# Fitting a nanobody to a sensory transduction regulator

Oily side chains gain from being buried, while charged ones pay for leaving water unless they find a partner. A binder faces both demands at this site on a sensory transduction regulator from Anaerotignum, where a helical surface rich in leucine is bordered by charged and polar groups.

Target sequence: MTIRDSFLAFADKNHLPVKEKQENGTSIFSFQISGEKGKYGAYAMCLEDERMLTFFVDCNIRVEESQRKIINTYLMELNYQLKMGTFQLDPTTGDITVRACQYIFGNEAEQKFLVERVVLLCGLIADHYCHDIIKHLPE

Starting nanobody (VHH): QVQLVESGGGLVQPGGSLRLSCAASRSLDDVLIVGWYRQAPGKERESVASHLLVADPKYADSVKGRFTISRDNAKNTVYLQMNSLKPEDTAVYYCTTKEGLGRPDSWGQGTQVTVSS

A model of the two together, with the target as the first chain:
């Protein structure tokens, strides 16, 4: 079973509308995650040769260049508290994302479980911390 | 659906301690966030402590260093240890659980905590 197949099974099970794009044989899915505190764009990259799912959640937070140093210190504090996933700040755009990488292996049920856990946990990380991050930005 | 029952509230003097318990009706294996909220009379419900499975516990500033959220997997129970209690901690305390995004939270009925001499 490919990682692409496992992701499509997860998306179908949850009635999740996704857009698929192929780049150099890599399937990339984009979709929206609705949380309690916001809506987040998300991307799933199915790296079949690496047997890895790379997942990103956009926190919808863009940090002005002058504030990126302060926010990076805070994000490192948050990252220290995480057991999986990582907050990242794009040094060019100032966009904050949650990133995770997960090896996908095992039988069909185990692969679907791993995909589901990565997607749900990264979405929850973004939704759980987004307001705390905003509070650290100057107003 | 998980049913949640809080216990351990009561009347305590300032500086005292209480341990709240939240018993779940079935396994918490699918629960990704556990939490405690409180609501004082005439005030909005506020988060006191929350624990996303893959992160350290998060606390309201007013309780940091005094309150500790924890979980006993064998008993399907969530706890809130409350130390150095203040009159401002007087409220009804509610346990919550969340299984994932887009699913409603589960809430208990609440337990009263009163801190008064």
């Amino acid at each position: 079973m490919t990682i692409r197949d496992s992701f499509l099974a997860f998306a179908d099970k949850n009635h999740l509308p996704v857009k698929e794009k192929q780049e150099n044989g890599t399937s990339i899915f984009s979709f929206q995650i609705s949380g309690e505190k916001g809506k987040y764009g998300a991307y799933a990259m199915c790296l079949e040769d690496e047997r890895m799912l790379t997942f990103f959640v956009d926190c919808n937070i863009r940090v002005e260049e002058s504030q990126r140093k302060i926010i990076n210190t805070y994000l490192m504090e948050l990252n220290y508290q995480l057991k999986m996933g990582t907050f990242q700040l794009d040094p060019t755009t100032g966009d904050i994302t949650v990133r995770a990488c997960q090896y996908i292996f095992g039988n069909e049920a185990e692969q679907k479980f791993l995909v589901e856990r990565v997607v749900l946990l990264c979405g929850l990380i973004a939704d759980h911390y987004c307001h705390d991050i905003i509070k650290h930005l100057p107003e | 659906q998980v049913q949640l029952v809080e216990s351990g509230g009561g009347l305590v003097q300032p500086g005292g301690s209480l341990r709240l318990s939240c018993a779940a009706s079935r396994s918490l294996d699918d629960v990704l966030i556990v939490g405690w909220y409180r609501q004082a009379p005439g005030k909005e419900r506020e988060s006191v402590a929350s624990h996303l499975l893959v992160a350290d516990p998060k606390y309201a500033d007013s309780v940091k260093g005094r309150f500790t959220i924890s979980r006993d997997n064998a008993k399907n129970t969530v706890y809130l240890q409350m130390n150095s209690l203040k009159p401002e901690d007087t409220a009804v305390y509610y346990c919550t659980t969340k299984e994932g995004l887009g699913r409603p939270d589960s809430w208990g009925q609440g337990t009263q905590v009163t801190v008064s001499s």

Every structure and binding effect here comes from computation, not measurement. Residues are numbered sequentially along each chain, not by an antibody scheme, and CDR1, CDR2 and CDR3 are the nanobody's binding loops. Each design makes one swap in the reference, the best binder up to that point.

## Design 1: R103Y

The binder's Arg103, in CDR3, has no lasting contact with the target. Is a tyrosine here expected to improve binding?

Prediction: No; binding is neither better nor worse.

Tyr103 finds no steady partner either, which probably explains why trading a charge for a ring matters so little. The reference stays.

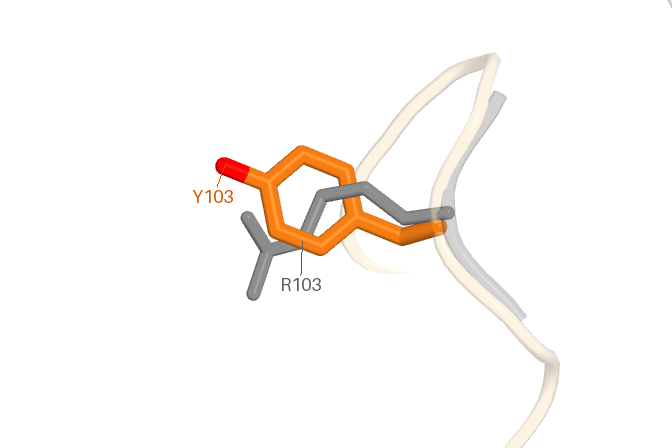
R103Y, with no target residue near enough to draw; close-ups show the old side chain in gray, the new one in orange and target residues in blue. The close-ups each come from a single predicted structure, whose polar contacts are dashed; some don't hold up in repeat predictions, and the text doesn't count them.

## Design 2: D56L

In CDR2, Asp56 lies against the target's Gln81, and their backbones share a hydrogen bond. Does leucine make a better or a worse binder in the model?

Prediction: A worse binder.

The complex has no reliable modelled arrangement, and the swap is dropped. Leucine offers the same backbone groups, so the lost aspartate side chain may help shape the loop or suit this polar spot.

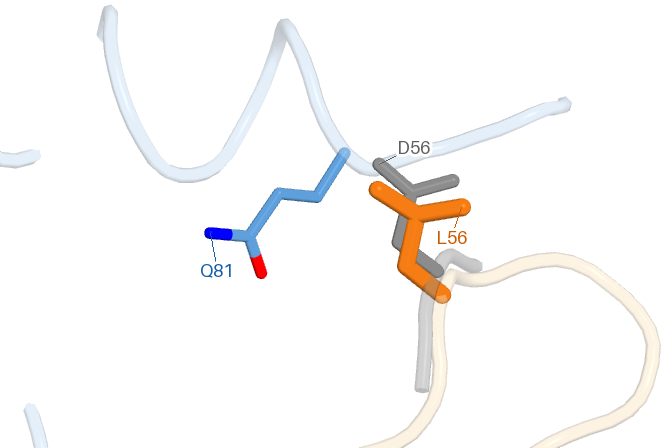
D56L beside the target's Gln81.

## Design 3: L32V

Leu32 in CDR1 rests on the target's Leu120, Leu121 and Leu124. Does shortening it to valine impair predicted binding?

Prediction: No; binding is left about intact.

Val32 reaches only Leu124, suggesting that the other contacts are dispensable. With nothing gained, leucine stays.

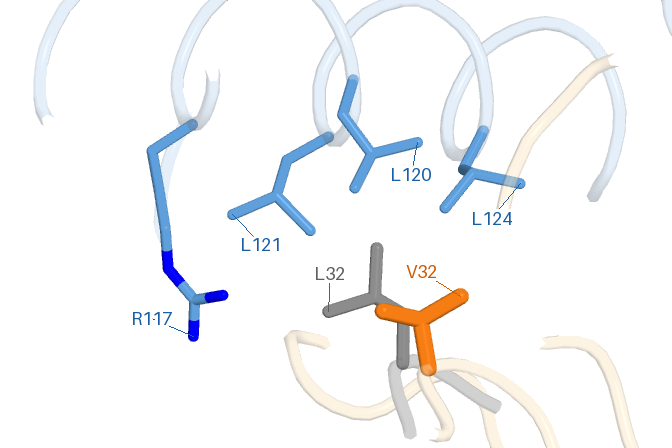
L32V with the target's Arg117, Leu120, Leu121 and Leu124.

## Design 4: K58D

Lys58 in CDR2 forms a salt bridge with the target's Asp132, lies along His128 and hydrogen-bonds to that residue's backbone. It also sits near the target's like-charged Lys37. Is the target expected to be held less tightly with aspartate here?

Prediction: Yes, far less tightly.

No dependable binding geometry emerges. Reversing the charge probably replaces attraction to Asp132 with repulsion, outweighing any benefit near Lys37. Lysine is kept.

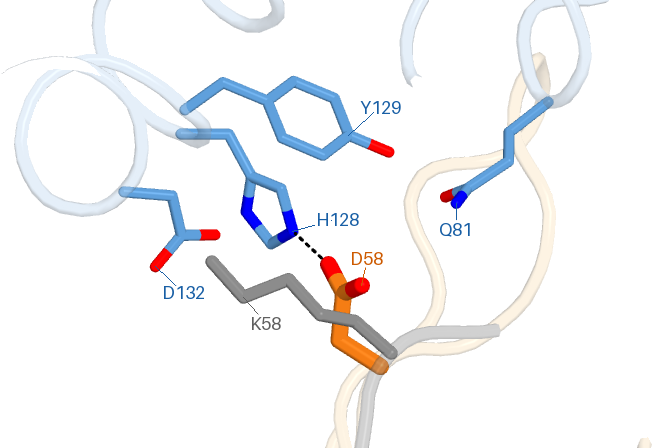
K58D with the target's Gln81, His128, Tyr129 and Asp132.

## Design 5: I33L

The binder's Ile33, in CDR1, presses against the target's Leu124. Would its isomer leucine bind any differently in the model?

Prediction: Yes, more strongly.

Leu33 merely grazes the target's His128, so direct contacts do not explain the gain. Moving the branch point away from the backbone may let the loop settle differently. This design becomes the reference.

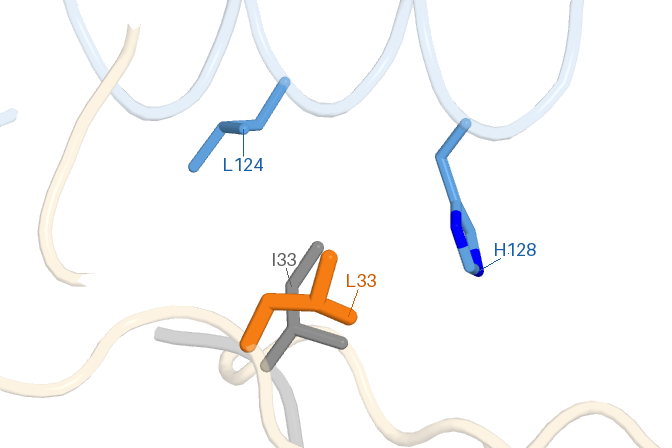
I33L with the target's Leu124 and His128.

## Design 6: D30A

In the current reference, Asp30 of CDR1 makes a salt bridge with the target's Arg117. Does alanine represent a predicted improvement?

Prediction: No; binding is about the same.

Ala30 only brushes Arg117. Water may compete with the original ion pair, leaving it little net value. The swap is not adopted.

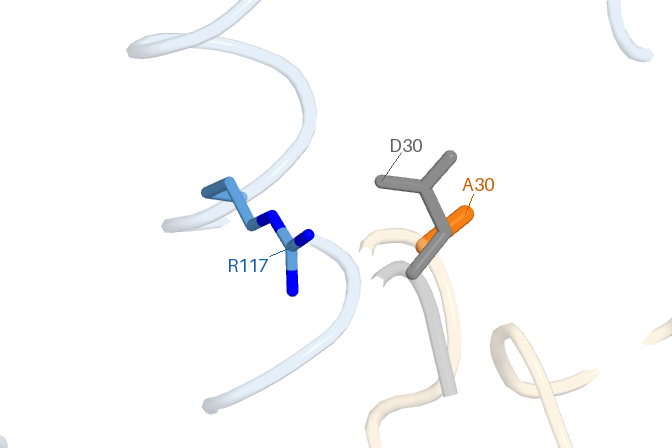
D30A beside the target's Arg117.

## Design 7: L101A

Leu101 in CDR3 now skims the target's Ile33, Ser34 and Leu120. Is the alanine version modelled as a better or a worse binder?

Prediction: Neither; it stays comparable.

Ala101 settles against the target's Gly123 and Leu124. The binder's Gly102 gains a backbone hydrogen bond with Ser34, while its Arg103 hydrogen-bonds to Asn14 and pairs with Glu116. The loop seems to adjust, and leucine was probably contributing little. The reference is unchanged.

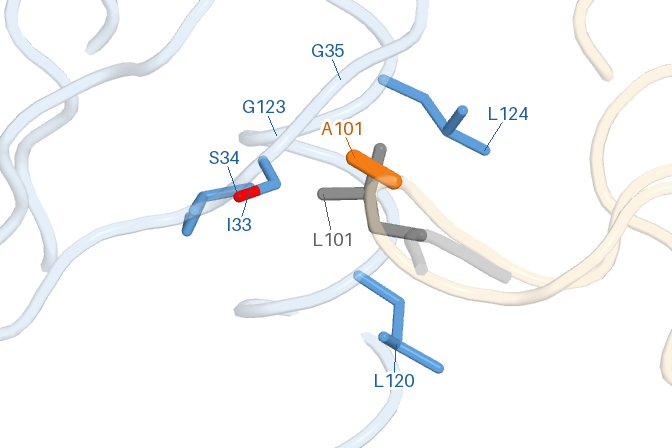
L101A with the target's Ile33, Ser34, Gly35, Leu120, Gly123 and Leu124.

## Design 8: K58G

Glycine removes the side chain with which the binder's Lys58 reaches the target's His128 and Asp132, close to Lys37. Does this impair computed binding?

Prediction: Yes, severely.

The model cannot place this binder with confidence. Glycine brings no opposing charge, so losing lysine's interactions seems harmful in itself, though a looser backbone may contribute. Lys58 remains.

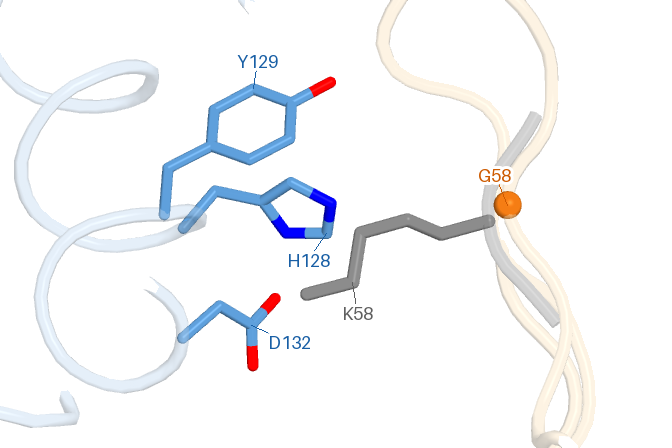
K58G with the target's His128, Tyr129 and Asp132.

## Design 9: D29W

Asp29 in CDR1 has only marginal contact with the target's Arg117. Is the target expected to be bound less tightly with tryptophan here?

Prediction: No, about equally tightly.

Trp29 is just as loosely associated with Arg117. A large ring presumably adds little without a surface to bury against, and the reference stands.

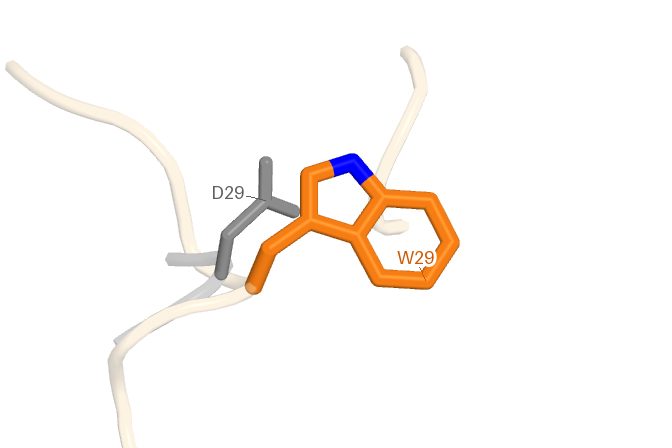
D29W, with no target residue close enough to be drawn.

## Design 10: A55Q

Ala55 in CDR2 lightly touches the target's Gln81, Leu82 and Tyr129. Would glutamine change predicted binding?

Prediction: Yes, it becomes much weaker.

The binder's position turns uncertain. A longer, polar side chain may not fit here, and could disturb the backbone hydrogen bonds that the neighbouring Val54 and Asp56 make to the target. Alanine stays.

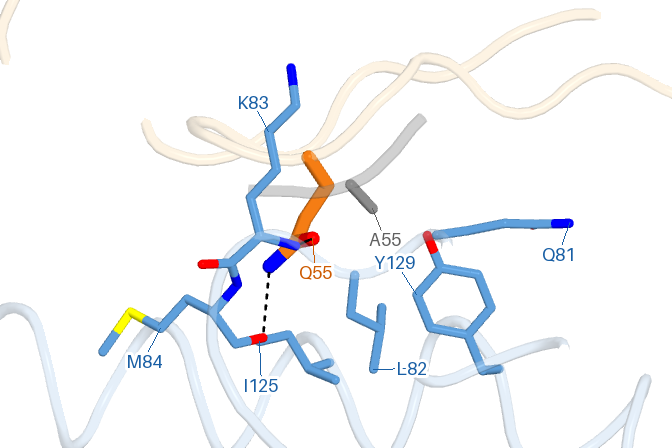
A55Q with the target's Gln81, Leu82, Lys83, Met84, Ile125 and Tyr129.

## Design 11: L52A

Leu52 in CDR2 nestles against the target's Leu124, Ile125 and His128. Does trimming it to alanine improve binding in the model?

Prediction: No, it is a large regression.

No trustworthy complex results. A methyl group probably leaves a gap where leucine covered the helix, and the swap is discarded.

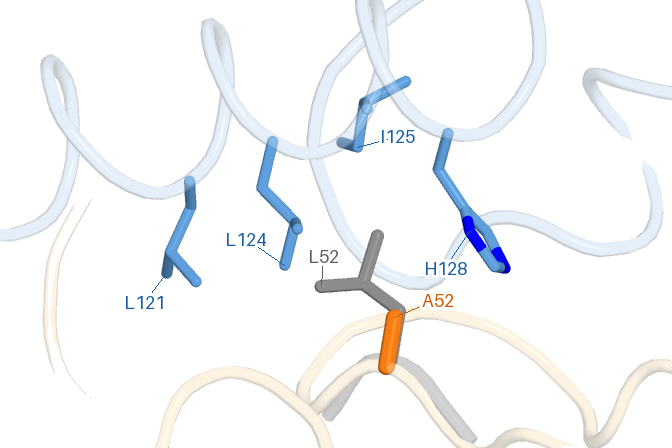
L52A with the target's Leu121, Leu124, Ile125 and His128.

## Design 12: L52F

Phenylalanine offers a larger hydrophobic group where the binder's Leu52 meets the target's Leu124, Ile125 and His128. Should we expect a better or a worse binder?

Prediction: A much worse binder.

Again the docking is unresolved. With both a smaller and a larger nonpolar residue faring badly, the position appears to need a particular shape. Leucine is retained.

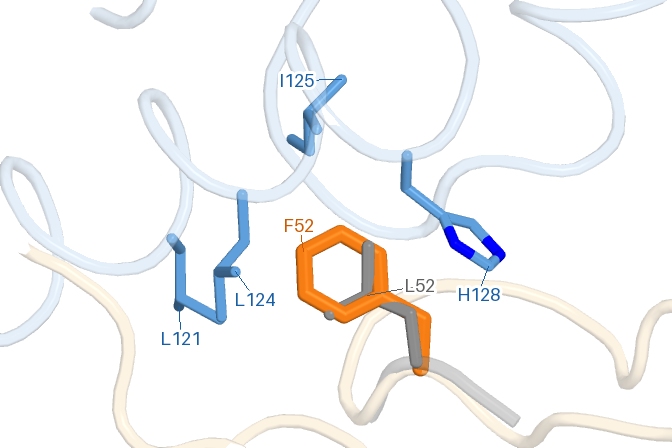
L52F with the target's Leu121, Leu124, Ile125 and His128.

## Design 13: L101W

Tryptophan replaces the binder's Leu101, which makes only glancing contact with the target's Ile33, Ser34 and Leu120. Is binding predicted to suffer?

Prediction: No, it improves greatly.

Trp101 lies against the target's Phe10, Leu16, Phe31, Ile33, Leu120, Gly123 and Leu124, and hydrogen-bonds to the backbone of Val119. Elsewhere, the binder's Asp29 gains a backbone hydrogen bond to Arg117, and its Arg103 engages Asn14 and Glu116.

Those Arg103 contacts also appear with alanine, without benefit, so the ring is the likelier cause. It seems to fill a hydrophobic pocket between helices and strand that neither leucine nor alanine fills. This design is the new reference.

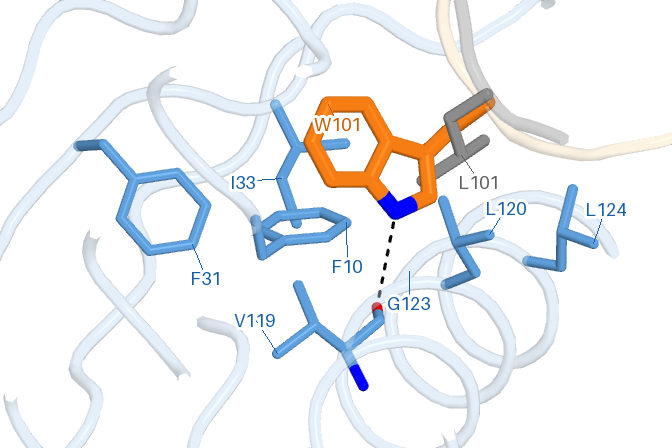
L101W with the target's Phe10, Phe31, Ile33, Val119, Leu120, Gly123 and Leu124.

## Design 14: K58T

The binder's Lys58 now lies against the target's Tyr129 as well as His128, keeping its hydrogen bond and its salt bridge to Asp132. Will threonine hold the target less tightly in the model?

Prediction: Yes, much less tightly.

Thr58 scarcely reaches His128. The binder's Trp101 also loses contact with Leu124, while its Arg103 is no longer near the target's like-charged Lys13. Like aspartate and glycine, threonine lacks both lysine's length and its positive charge, the probable common cause. The swap is rejected.

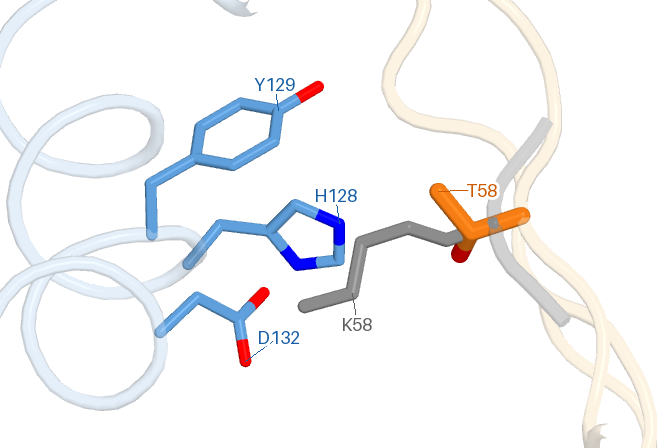
K58T with the target's His128, Tyr129 and Asp132.

## Design 15: L52E

Glutamate puts a negative charge where the binder's Leu52 contacts the target's Leu124, Ile125 and His128. Would predicted binding differ from the reference?

Prediction: Yes, it is far weaker.

The model settles on no convincing placement. Glutamate lacks leucine's shape, and burying its charge against nonpolar residues probably adds a further cost. The reference holds.

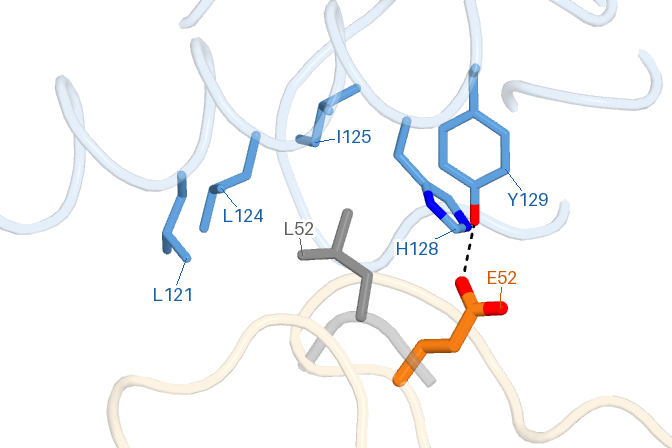
L52E with the target's Leu121, Leu124, Ile125, His128 and Tyr129.

## Design 16: L53V

Leu53 in CDR2 makes faint contact with the target's Lys83 and Arg117. Is valine a computed improvement?

Prediction: Yes, an improvement.

Val53 only grazes Lys83 and Leu121. The binder's Trp101 now rests on Val119 but loses its hydrogen bond to that residue and its contact with Phe31, and Asp29 loses its bond to Arg117. These shifts give no clear explanation, though valine's preference for an extended backbone might help position CDR2. This design becomes the reference.

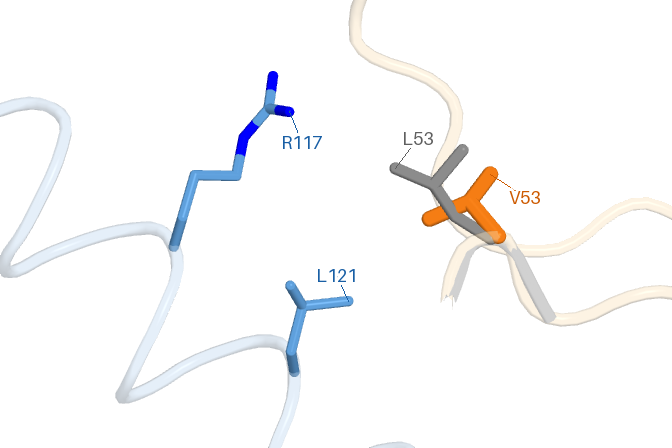
L53V with the target's Arg117 and Leu121.

## Design 17: P104V

Pro104 in CDR3 sits just within reach of the target's Glu36. Does valine give a better or a worse binder in the model?

Prediction: Neither; the two are comparable.

Val104 has the same slight contact, suggesting that proline's rigidity is not essential here. The swap is not carried forward.

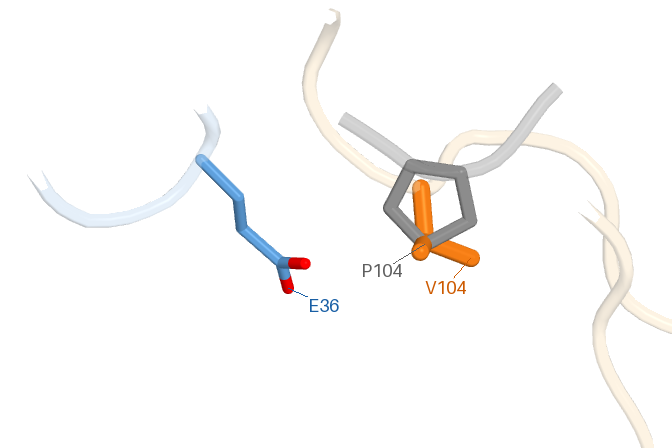
P104V beside the target's Glu36.

## The design with I33L, L101W and L53V

Design 16 is the best overall. It is predicted to bind far better than the starting nanobody, and its interface is modelled with confidence.

Final sequence: QVQLVESGGGLVQPGGSLRLSCAASRSLDDVLLVGWYRQAPGKERESVASHLVVADPKYADSVKGRFTISRDNAKNTVYLQMNSLKPEDTAVYYCTTKEGWGRPDSWGQGTQVTVSS

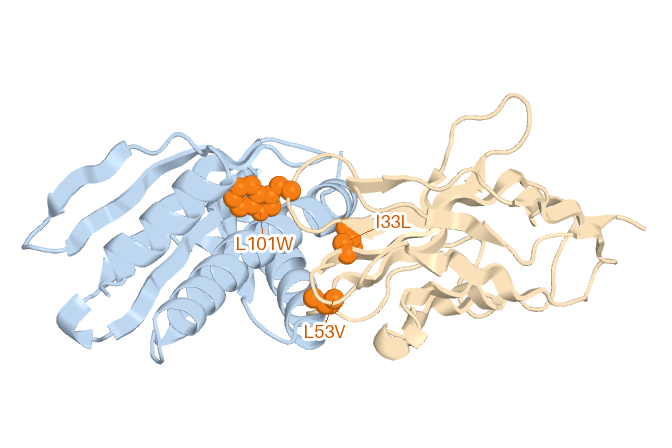
The whole final complex, with the target in pale blue, the binder in pale orange and side chains that differ from the start as orange spheres.

## What this target wants from a binder

The predictions favor covering the target's helix around Leu120 to His128 with well-fitted nonpolar side chains. Binder position 101 prefers a large aromatic group: in the final model, tryptophan reaches the target's Phe10, Leu16 and Ile33 and hydrogen-bonds to the backbone of Leu120. Position 52 prefers leucine against Leu124, Ile125 and His128. Position 58 prefers lysine, whose long, positive side chain passes His128 and Tyr129 to reach Asp132.

Backbone hydrogen bonds join the binder's Val54, Asp56 and Gly102 to the target's Lys83, Gln81 and Ser34, respectively. Nearby, the predictions favor a small residue at binder position 55 and aspartate at 56. Leucine at 33 and valine at 53 also help, perhaps through loop shape, while positions 29, 30, 32, 103 and 104 tolerate the swaps tried.

The changes predicted to hurt, and so to avoid, are shrinking, enlarging or charging the binder's Leu52, replacing Lys58 with a short neutral or acidic residue, crowding position 55, and putting leucine at 56.